Mutating a nanobody against a GIY-YIG domain protein

The nanobody covers a patch formed by the end of a helix, the loop that follows it, a second loop and a few strand residues, where acidic side chains mix with nonpolar ones. The target is a GIY-YIG domain-containing protein from Alphaproteobacteria.

Target sequence: MKTTIEKTSDLPNLPGAYALVMDLLAPLALPNGERLAPGLYVYAGSARGPGGIRARCGRHVKSAKSVRWHIDRLTNAAGVRAVAAFPDGTECAIADHLIADHGAETPVPGFGSSDCRHCLSHLLKLPAAFDVTGAADLIATACGGSESVIWRCPPTPG

Starting nanobody: QVQLVESGGGSVQAGGSLRLSCAASGVTGPIYQMGWFRQAPGKQREFVAAIATRSGNTYYADSVKGRFTITRDNAKNTMYLQMDSLKPEDTAVYYCNALIRVAPGRTDLYWGQGTQVTVSS

Folding the sequences together gives this model.
């Protein structure tokens, strides 16, 4: 069952997995000399703490955050264009689906996956053929679980 | 059972070259990405290079870009790292890894045992 919501405050207050779409328009330098090229990225994450997916993804969508995690550098630079939430899912299932079935790649192996022995990276770069709308549609089905909730960033006025 | 075996490590003088190999055996599904990491004593393991098998796209850490070249022989499930213009700071144990589909809906990351590279001044 897929549910589209208009506000991030309507994301599930449940533990689970989520995916973020980010459209990076300029190169981004990372710590340790690593660098992200412009392109469409998906971050696959999990939220198991207080407030669950709602709290975690609500933070990701905020602009100009103090950097606490490596992903904050990317969400600050690119913004979050879409969120998919999977209360019964895992971030590794999201990553597997995108890599195996849709040609996603891991240009910065080890990014966000230090606690996962089975994933090369939780940050995935989509093939150049995708645009933001196609990426948002893709993550809505990425986990293949019984339920998903999708939020899309409203278009900028003008 | 999946095994990754590195070879080609050794000692060279600064400015020299080495070629590392990583052979994958026991693989029953597609390999999606192969890569190299390294770890110097007292330091965290760091990314070196990777190759996406379907597209052929290559990725390099800034510290090795222009000096190291990753290639793959698809027919043999073997990956190579050509290391030119070696510097003492390249001294480390080099590990290969591979992202392999092992079952429907399941992709696992495998690591080799490592091979020592030593670059003398």
């Amino acid at each position: 069952m897929k549910t589209t919501i208009e506000k991030t405050s309507d994301l599930p207050n449940l533990p689970g997995a989520y995916a973020l779409v980010m459209d990076l328009l300029a190169p981004l330098a990372l710590p340790n000399g690593e660098r992200l090229a412009p392109g469409l990225y998906v971050y696959a994450g999990s939220a198991r703490g207080p407030g669950g997916i709602r709290a975690r993804c609500g933070r990701h969508v905020k602009s100009a955050k103090s950097v606490r995690w490596h992903i904050d550098r990317l969400t600050n630079a690119a913004g979050v264009r879409a969120v998919a939430a999977f209360p019964d899912g895992t971030e590794c299932a999201i990553a597997d689906h995108l890599i195996a079935d849709h040609g996603a790649e891991t240009p910065v192996p080890g990014f966000g996956s230090s606690d996962c022995r089975h994933c090369l990276s939780h940050l995935l770069k989509l093939p150049a053929a995708f645009d933001v709308t196609g990426a948002a549609d893709l993550i809505a089905t990425a986990c293949g679980g019984s339920e998903s909730v999708i939020w899309r960033c409203p278009p900028t006025p003008g | 059972q999946v095994q990754l075996v590195e070879s080609g490590g050794g000692s060279v003088q600064a400015g020299g070259s080495l070629r590392l190999s990583c052979a994958a055996s026991g693989v029953t599904g597609p390999i999606y990405q192969m890569g190299w990491f390294r770890q110097a004593p007292g330091k965290q393991r760091e990314f070196v290079a990777a190759i996406a098998t379907r597209s052929g796209n290559t990725y390099y850490a800034d510290s090795v870009k222009g000096r190291f070249t990753i290639t793959r022989d698809n027919a043999k499930n073997t990956m190579y790292l050509q290391m030119d213009s070696l510097k003492p700071e390249d001294t480390a144990v080099y590990y290969c890894n591979a992202l392999i589909r092992v079952a429907p809906g399941r992709t696992d990351l495998y690591w080799g045992q490592g091979t020592q590279v030593t670059v003398s001044s």

All structures and changes in binding described here come from computation, not experiment. Numbering runs sequentially along each chain, not by an antibody scheme, and residues belong to the nanobody unless labelled as the target's. Each trial mutates the template, the best design so far, and is judged against it.

The first trial combines p.Ala50Leu and p.Arg54Ile in CDR2. Ala50 grazes target Pro109, while Arg54 hydrogen-bonds to the backbone of target Ile99 and Ala100. Predicted binding is much weaker, and no reliable pose emerges. Isoleucine cannot make those side-chain bonds and leucine may crowd the proline, but the effects cannot be separated.

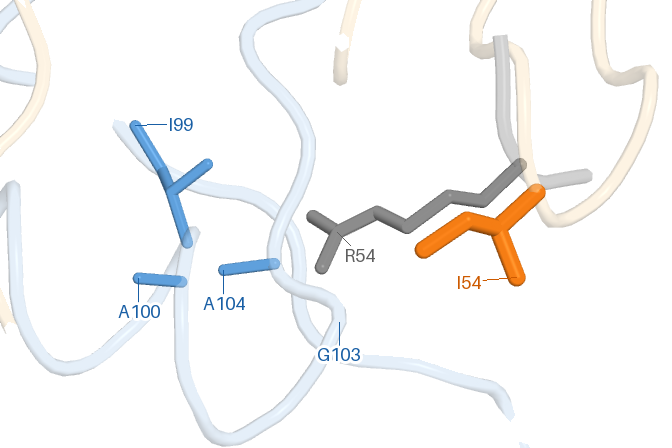
p.Arg54Ile near target Ile99, Ala100 and Gly103, with the old side chain gray, the new one orange and target residues blue. Each close-up shows one of several predicted models, with close polar atoms joined by dashes; some don't hold up in repeat predictions, and the text doesn't count them.

Next, p.Ala52Lys replaces a CDR2 alanine resting against target Glu105. The modelled interface deteriorates sharply, leaving the pose uncertain. A lysine beside a glutamate looks attractive, but there is probably too little room, since Ser55, Asn57 and Tyr59 already bond to that residue.

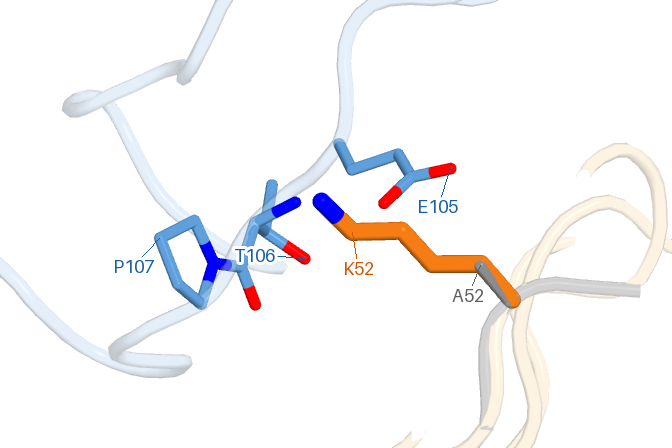
p.Ala52Lys near target Glu105, overlaid on the template's pose.

In CDR3, p.Thr107Tyr changes a residue that hydrogen-bonds to target Asp96 through both backbone and side chain. This is predicted to impair binding severely, and the model cannot place the nanobody with confidence. A large ring may not fit where threonine's short hydroxyl-bearing side chain approaches the helix.

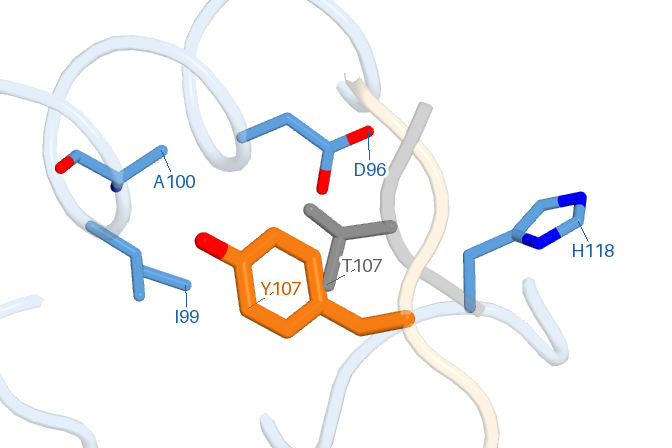
p.Thr107Tyr with target Asp96, Ile99, Ala100 and His118.

Tyr59 in CDR2 hydrogen-bonds to target Glu105 and lies against target Pro107. With p.Tyr59Asn, predicted binding is far weaker, with no dependable pose. Asparagine can donate a hydrogen bond, but likely lacks the reach and the flat surface to serve both partners.

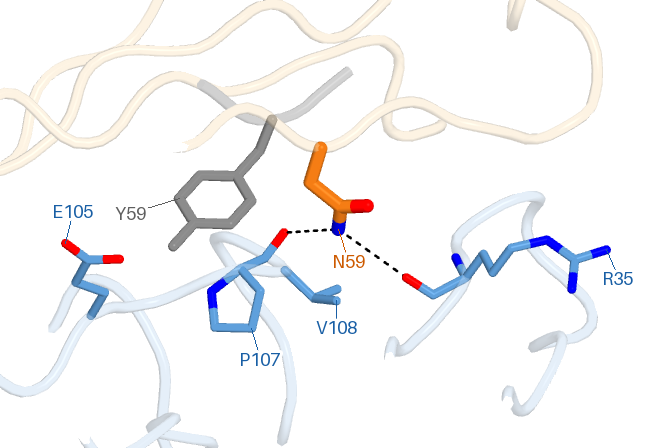
p.Tyr59Asn near target Glu105 and Pro107.

The following trial pairs p.Tyr59Lys, at that same tyrosine, with p.Arg106Met, at a CDR3 arginine that only brushes target Asp96. The modelled interface deteriorates greatly and no pose is trustworthy. Losing the ring could suffice, given the previous trial, although methionine also removes a positive charge near an acid.

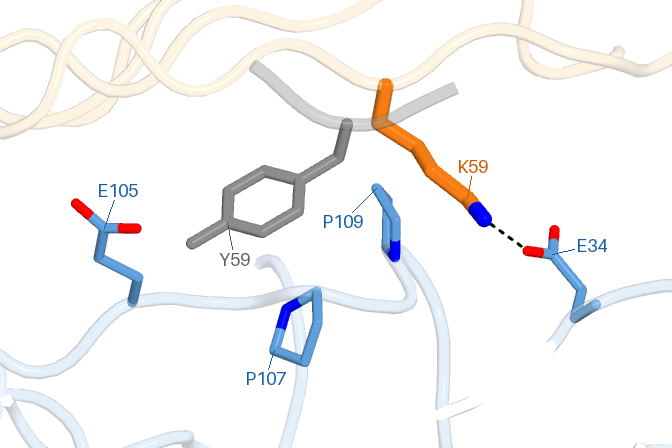
p.Tyr59Lys with target Glu34, Glu105, Pro107 and Pro109.

The mutation p.Arg106Lys revisits the arginine that skims target Asp96, keeping its charge. Predicted binding is stronger, and this variant becomes the template. Lysine lightly touches target Asp96 and Ala100. Meanwhile, Arg54 loses its bond to target Ala100, Asn57 its packing on target Glu105, and Arg101 its salt bridge to target Asp101, so the contacts do not explain the gain.

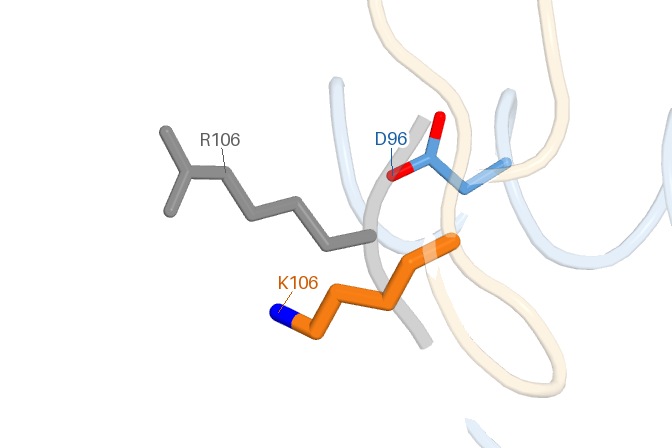
p.Arg106Lys beside target Asp96.

Two CDR3 leucines change together in p.Leu99Tyr and p.Leu109Asp. Both lie against target Leu120, and Leu99 also meets target Ile99. The pair is predicted to impair binding heavily, and the pose becomes unreliable. Added bulk or a charge against a nonpolar patch could each be responsible.

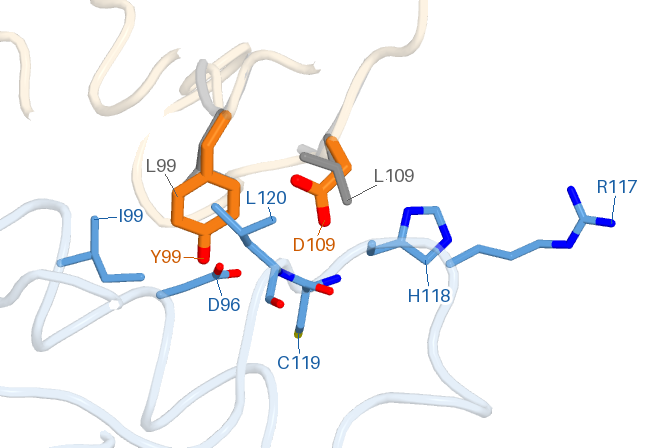
p.Leu99Tyr and p.Leu109Asp near target Ile99 and Leu120, overlaid on the template's pose.

With p.Leu99Ile, the leucine touching target Ile99 and Leu120 gives way to its isomer. The modelled interface improves, and the mutation is carried forward. Isoleucine packs only on target Leu120, but its neighbours shift. Tyr32 gains a hydrogen bond to the backbone of target Ala100, the Gly105 backbone bonds to target Asp101, and Arg54 settles against target Gly103. Gln33 loses contact with target Leu120, and Asp108 its bond to target His118. Branching nearer the backbone may seat CDR3 differently while keeping the site nonpolar.

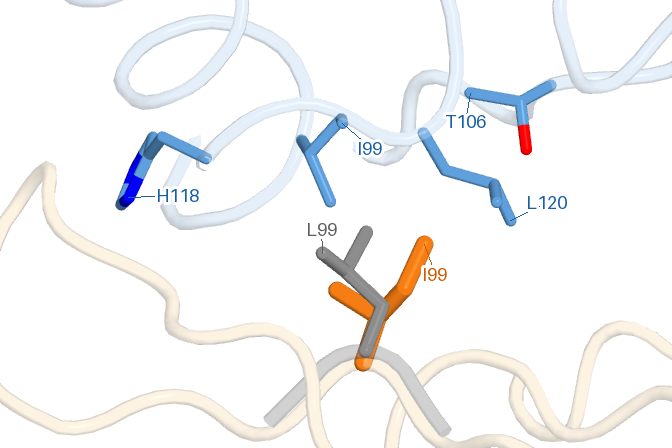
p.Leu99Ile among target Ile99, Thr106, His118 and Leu120.

Then p.Tyr59His puts a smaller ring in place of the tyrosine spanning target Glu105 and Pro107. Predicted binding is much weaker. Histidine still packs on the proline but makes no bond to the glutamate. Together with the earlier substitutions, this suggests that a ring alone is insufficient and that tyrosine's far-reaching hydroxyl matters.

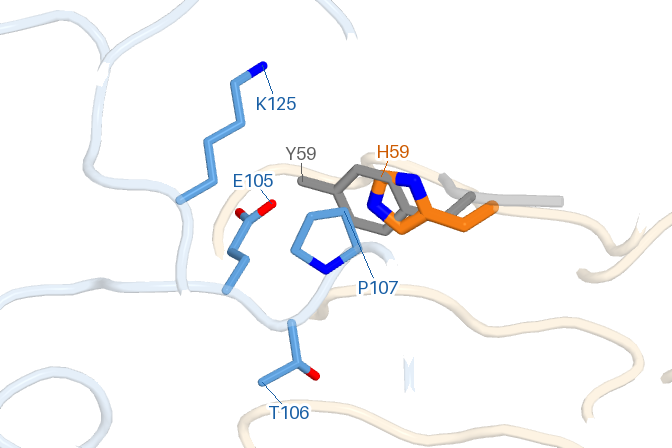
p.Tyr59His near target Glu105 and Pro107.

Another trial joins p.Ala52Lys with p.Leu109Tyr, changing residues that pack on target Glu105 and Leu120, respectively. The modelled interface deteriorates drastically, with no convincing pose. The lysine was already very damaging alone in an earlier template, so little can be concluded about the tyrosine.

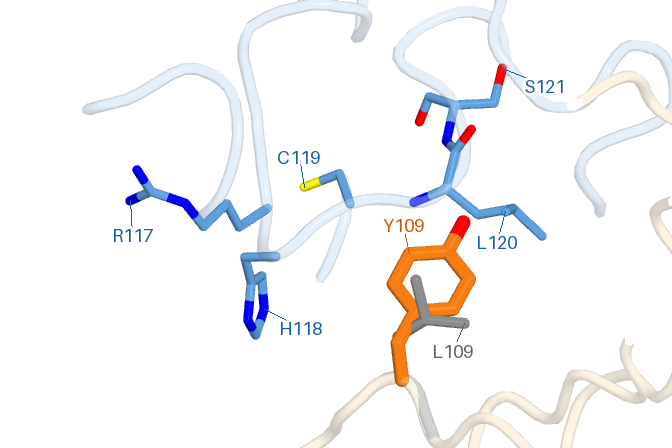
p.Leu109Tyr near target His118 and Leu120, overlaid on the template's pose.

Arg101 in CDR3 now makes only glancing contact with target Ala100 and Asp101. Replacing it through p.Arg101Asn is predicted to impair binding. Asparagine finds no lasting partner. Arg54 regains its bond to target Ala100, but the bonds from Tyr32 and Gly105 disappear, as does packing of Trp111 on target Leu120. The cost may lie in this rearrangement more than in the arginine's own contacts.

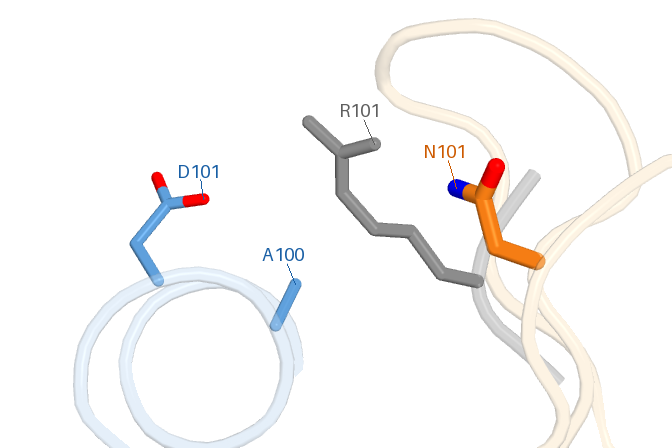
p.Arg101Asn beside target Ala100 and Asp101.

Back in CDR2, p.Ser55Tyr exchanges a serine that hydrogen-bonds to target Glu105. Predicted binding is far weaker, and no pose can be trusted. Tyrosine keeps a hydroxyl but carries it much farther out, probably overshooting the glutamate or crowding its other partners.

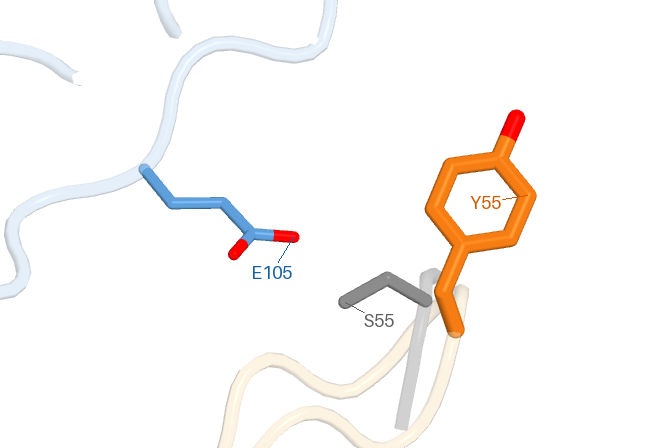
p.Ser55Tyr beside target Glu105, overlaid on the template's pose.

The combination of p.Asn97Asp and p.Arg101Phe alters two lightly engaged CDR3 residues, the first near target Leu120 and the second near target Ala100 and Asp101. It is predicted to impair binding greatly, leaving the placement uncertain. A new charge by the leucine or a ring by the aspartate might be at fault, but neither is tested alone.

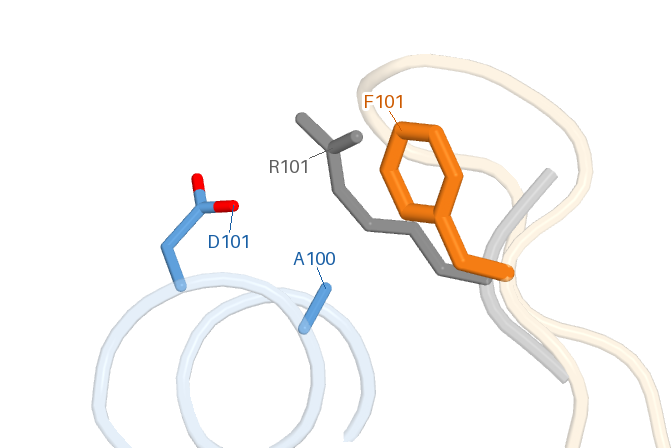
p.Arg101Phe near target Ala100 and Asp101, overlaid on the template's pose.

In the current template, Thr107 hydrogen-bonds to target Asp96, packs on target Ile99 and Ala100, and bonds through its backbone to target His118. With p.Thr107Arg, the modelled interface deteriorates badly. Arginine forms a salt bridge with target Asp96 and packs on target Ala95, Asp96 and Ile99, but the bond to the histidine is gone, and Arg54, Gly105 and Trp111 lose contacts. As with tyrosine, the side chain seems too large, and a salt bridge does not compensate.

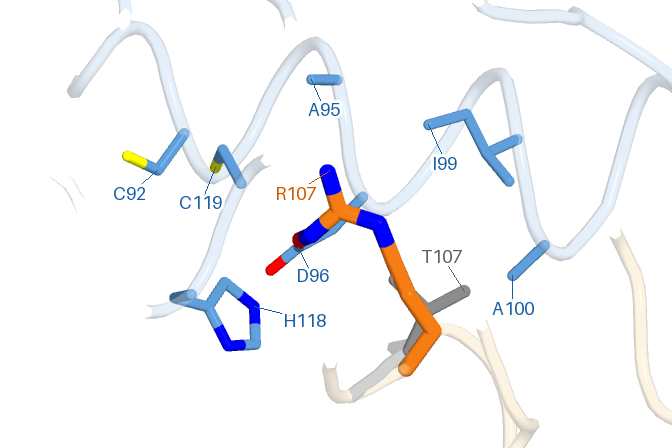
p.Thr107Arg among target Ala95, Asp96, Ile99 and His118.

The mutation p.Leu109Pro acts alone on a leucine that rests on target Leu120. Predicted binding is much weaker. Proline packs on target His118 instead, while Asp108 recovers its bond to that histidine and Tyr59 adds packing on target Glu105. These gains apparently cannot replace the leucine-to-leucine contact, and proline may also strain the backbone.

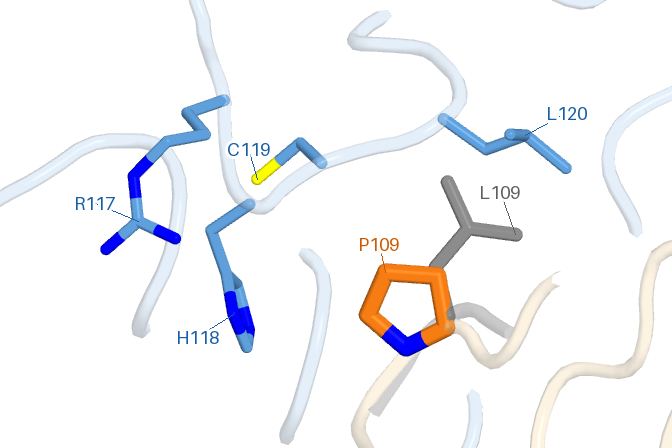
p.Leu109Pro near target His118 and Leu120.

With p.Arg54Ala, the template loses a side chain that bonds to the backbone of target Ile99 and lies against target Gly103. This is predicted to impair binding. Alanine makes no persistent contact, although Tyr59 gains packing on target Glu105. Arginine probably suits the exposed carbonyls at the helix end, which neither alanine nor the isoleucine tried earlier can bond to.

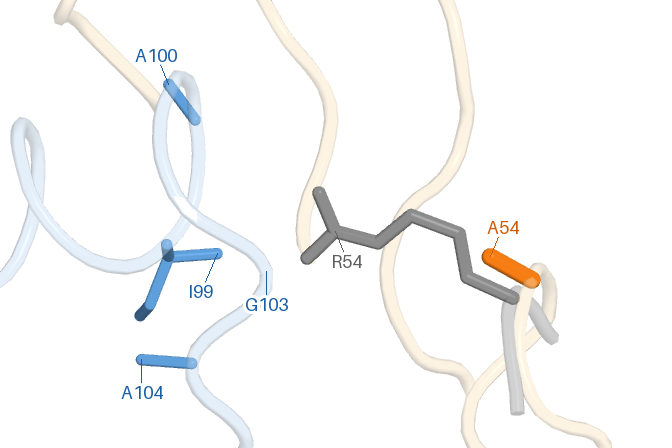
p.Arg54Ala with target Ile99, Ala100 and Gly103.

A further trial combines p.Gly29Ser, at a CDR1 glycine with no stable target contact, and p.Arg101Gly, at the arginine grazing target Ala100 and Asp101. The modelled interface improves, and both mutations enter the template. Neither new residue contacts the target steadily. Arg54 regains its bond to target Ala100, Ile99 packs on target Ile99, and Thr107 packs on target Asp96. The bonds from Tyr32 and Gly105 are lost, along with Arg54's contact with target Gly103. Glycine may let CDR3 settle in a way asparagine does not, but the serine could equally contribute.

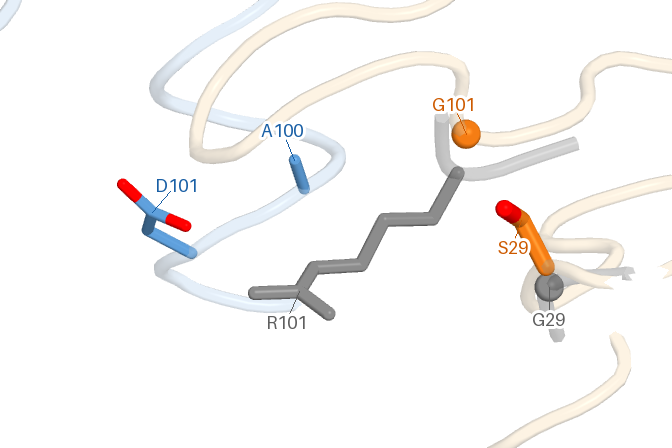
p.Arg101Gly and p.Gly29Ser, with target Ala100 and Asp101.

This variant is the best overall, carrying p.Gly29Ser, p.Leu99Ile, p.Arg101Gly and p.Arg106Lys. Its predicted binding is far stronger than the starting nanobody's, and its interface is modelled with confidence.

Final nanobody: QVQLVESGGGSVQAGGSLRLSCAASGVTSPIYQMGWFRQAPGKQREFVAAIATRSGNTYYADSVKGRFTITRDNAKNTMYLQMDSLKPEDTAVYYCNAIIGVAPGKTDLYWGQGTQVTVSS

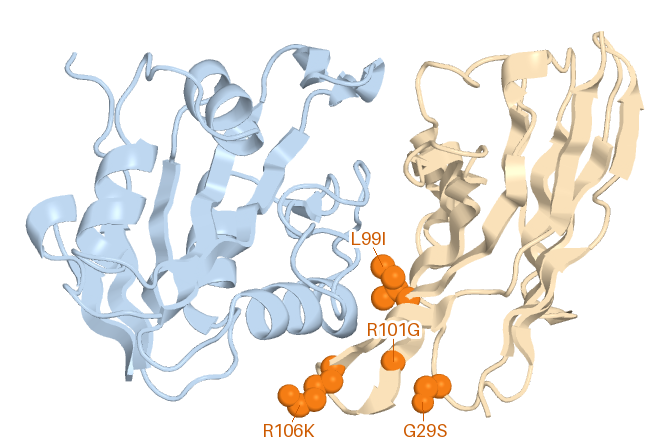
The final complex, with the target pale blue, the nanobody pale orange and side chains that differ from the start as orange spheres.

The predictions favor surrounding target Glu105 with neutral hydrogen-bond donors at the right distances: Ser55, Asn57 and Tyr59, whose ring also covers target Pro107, with a small Ala52 alongside. At the helix, they favor Arg54 for the backbone of target Ile99 and Ala100, and a compact Thr107 for target Asp96 and His118. Target Leu120 is best met by branched nonpolar side chains, Ile99 and Leu109. Tyr32 on the helix, Gln33 at target Thr106, and framework Phe37 and Phe47 on target Pro109 also carry the modelled interface, though none is varied here.

At the margins, the predictions favor lysine at position 106 and glycine at 101, the latter tested only with Ser29. They argue against large side chains at 52, 55 and 107, replacing Tyr59 or Arg54, proline at 109, and adding a positive charge merely because a target acid is nearby.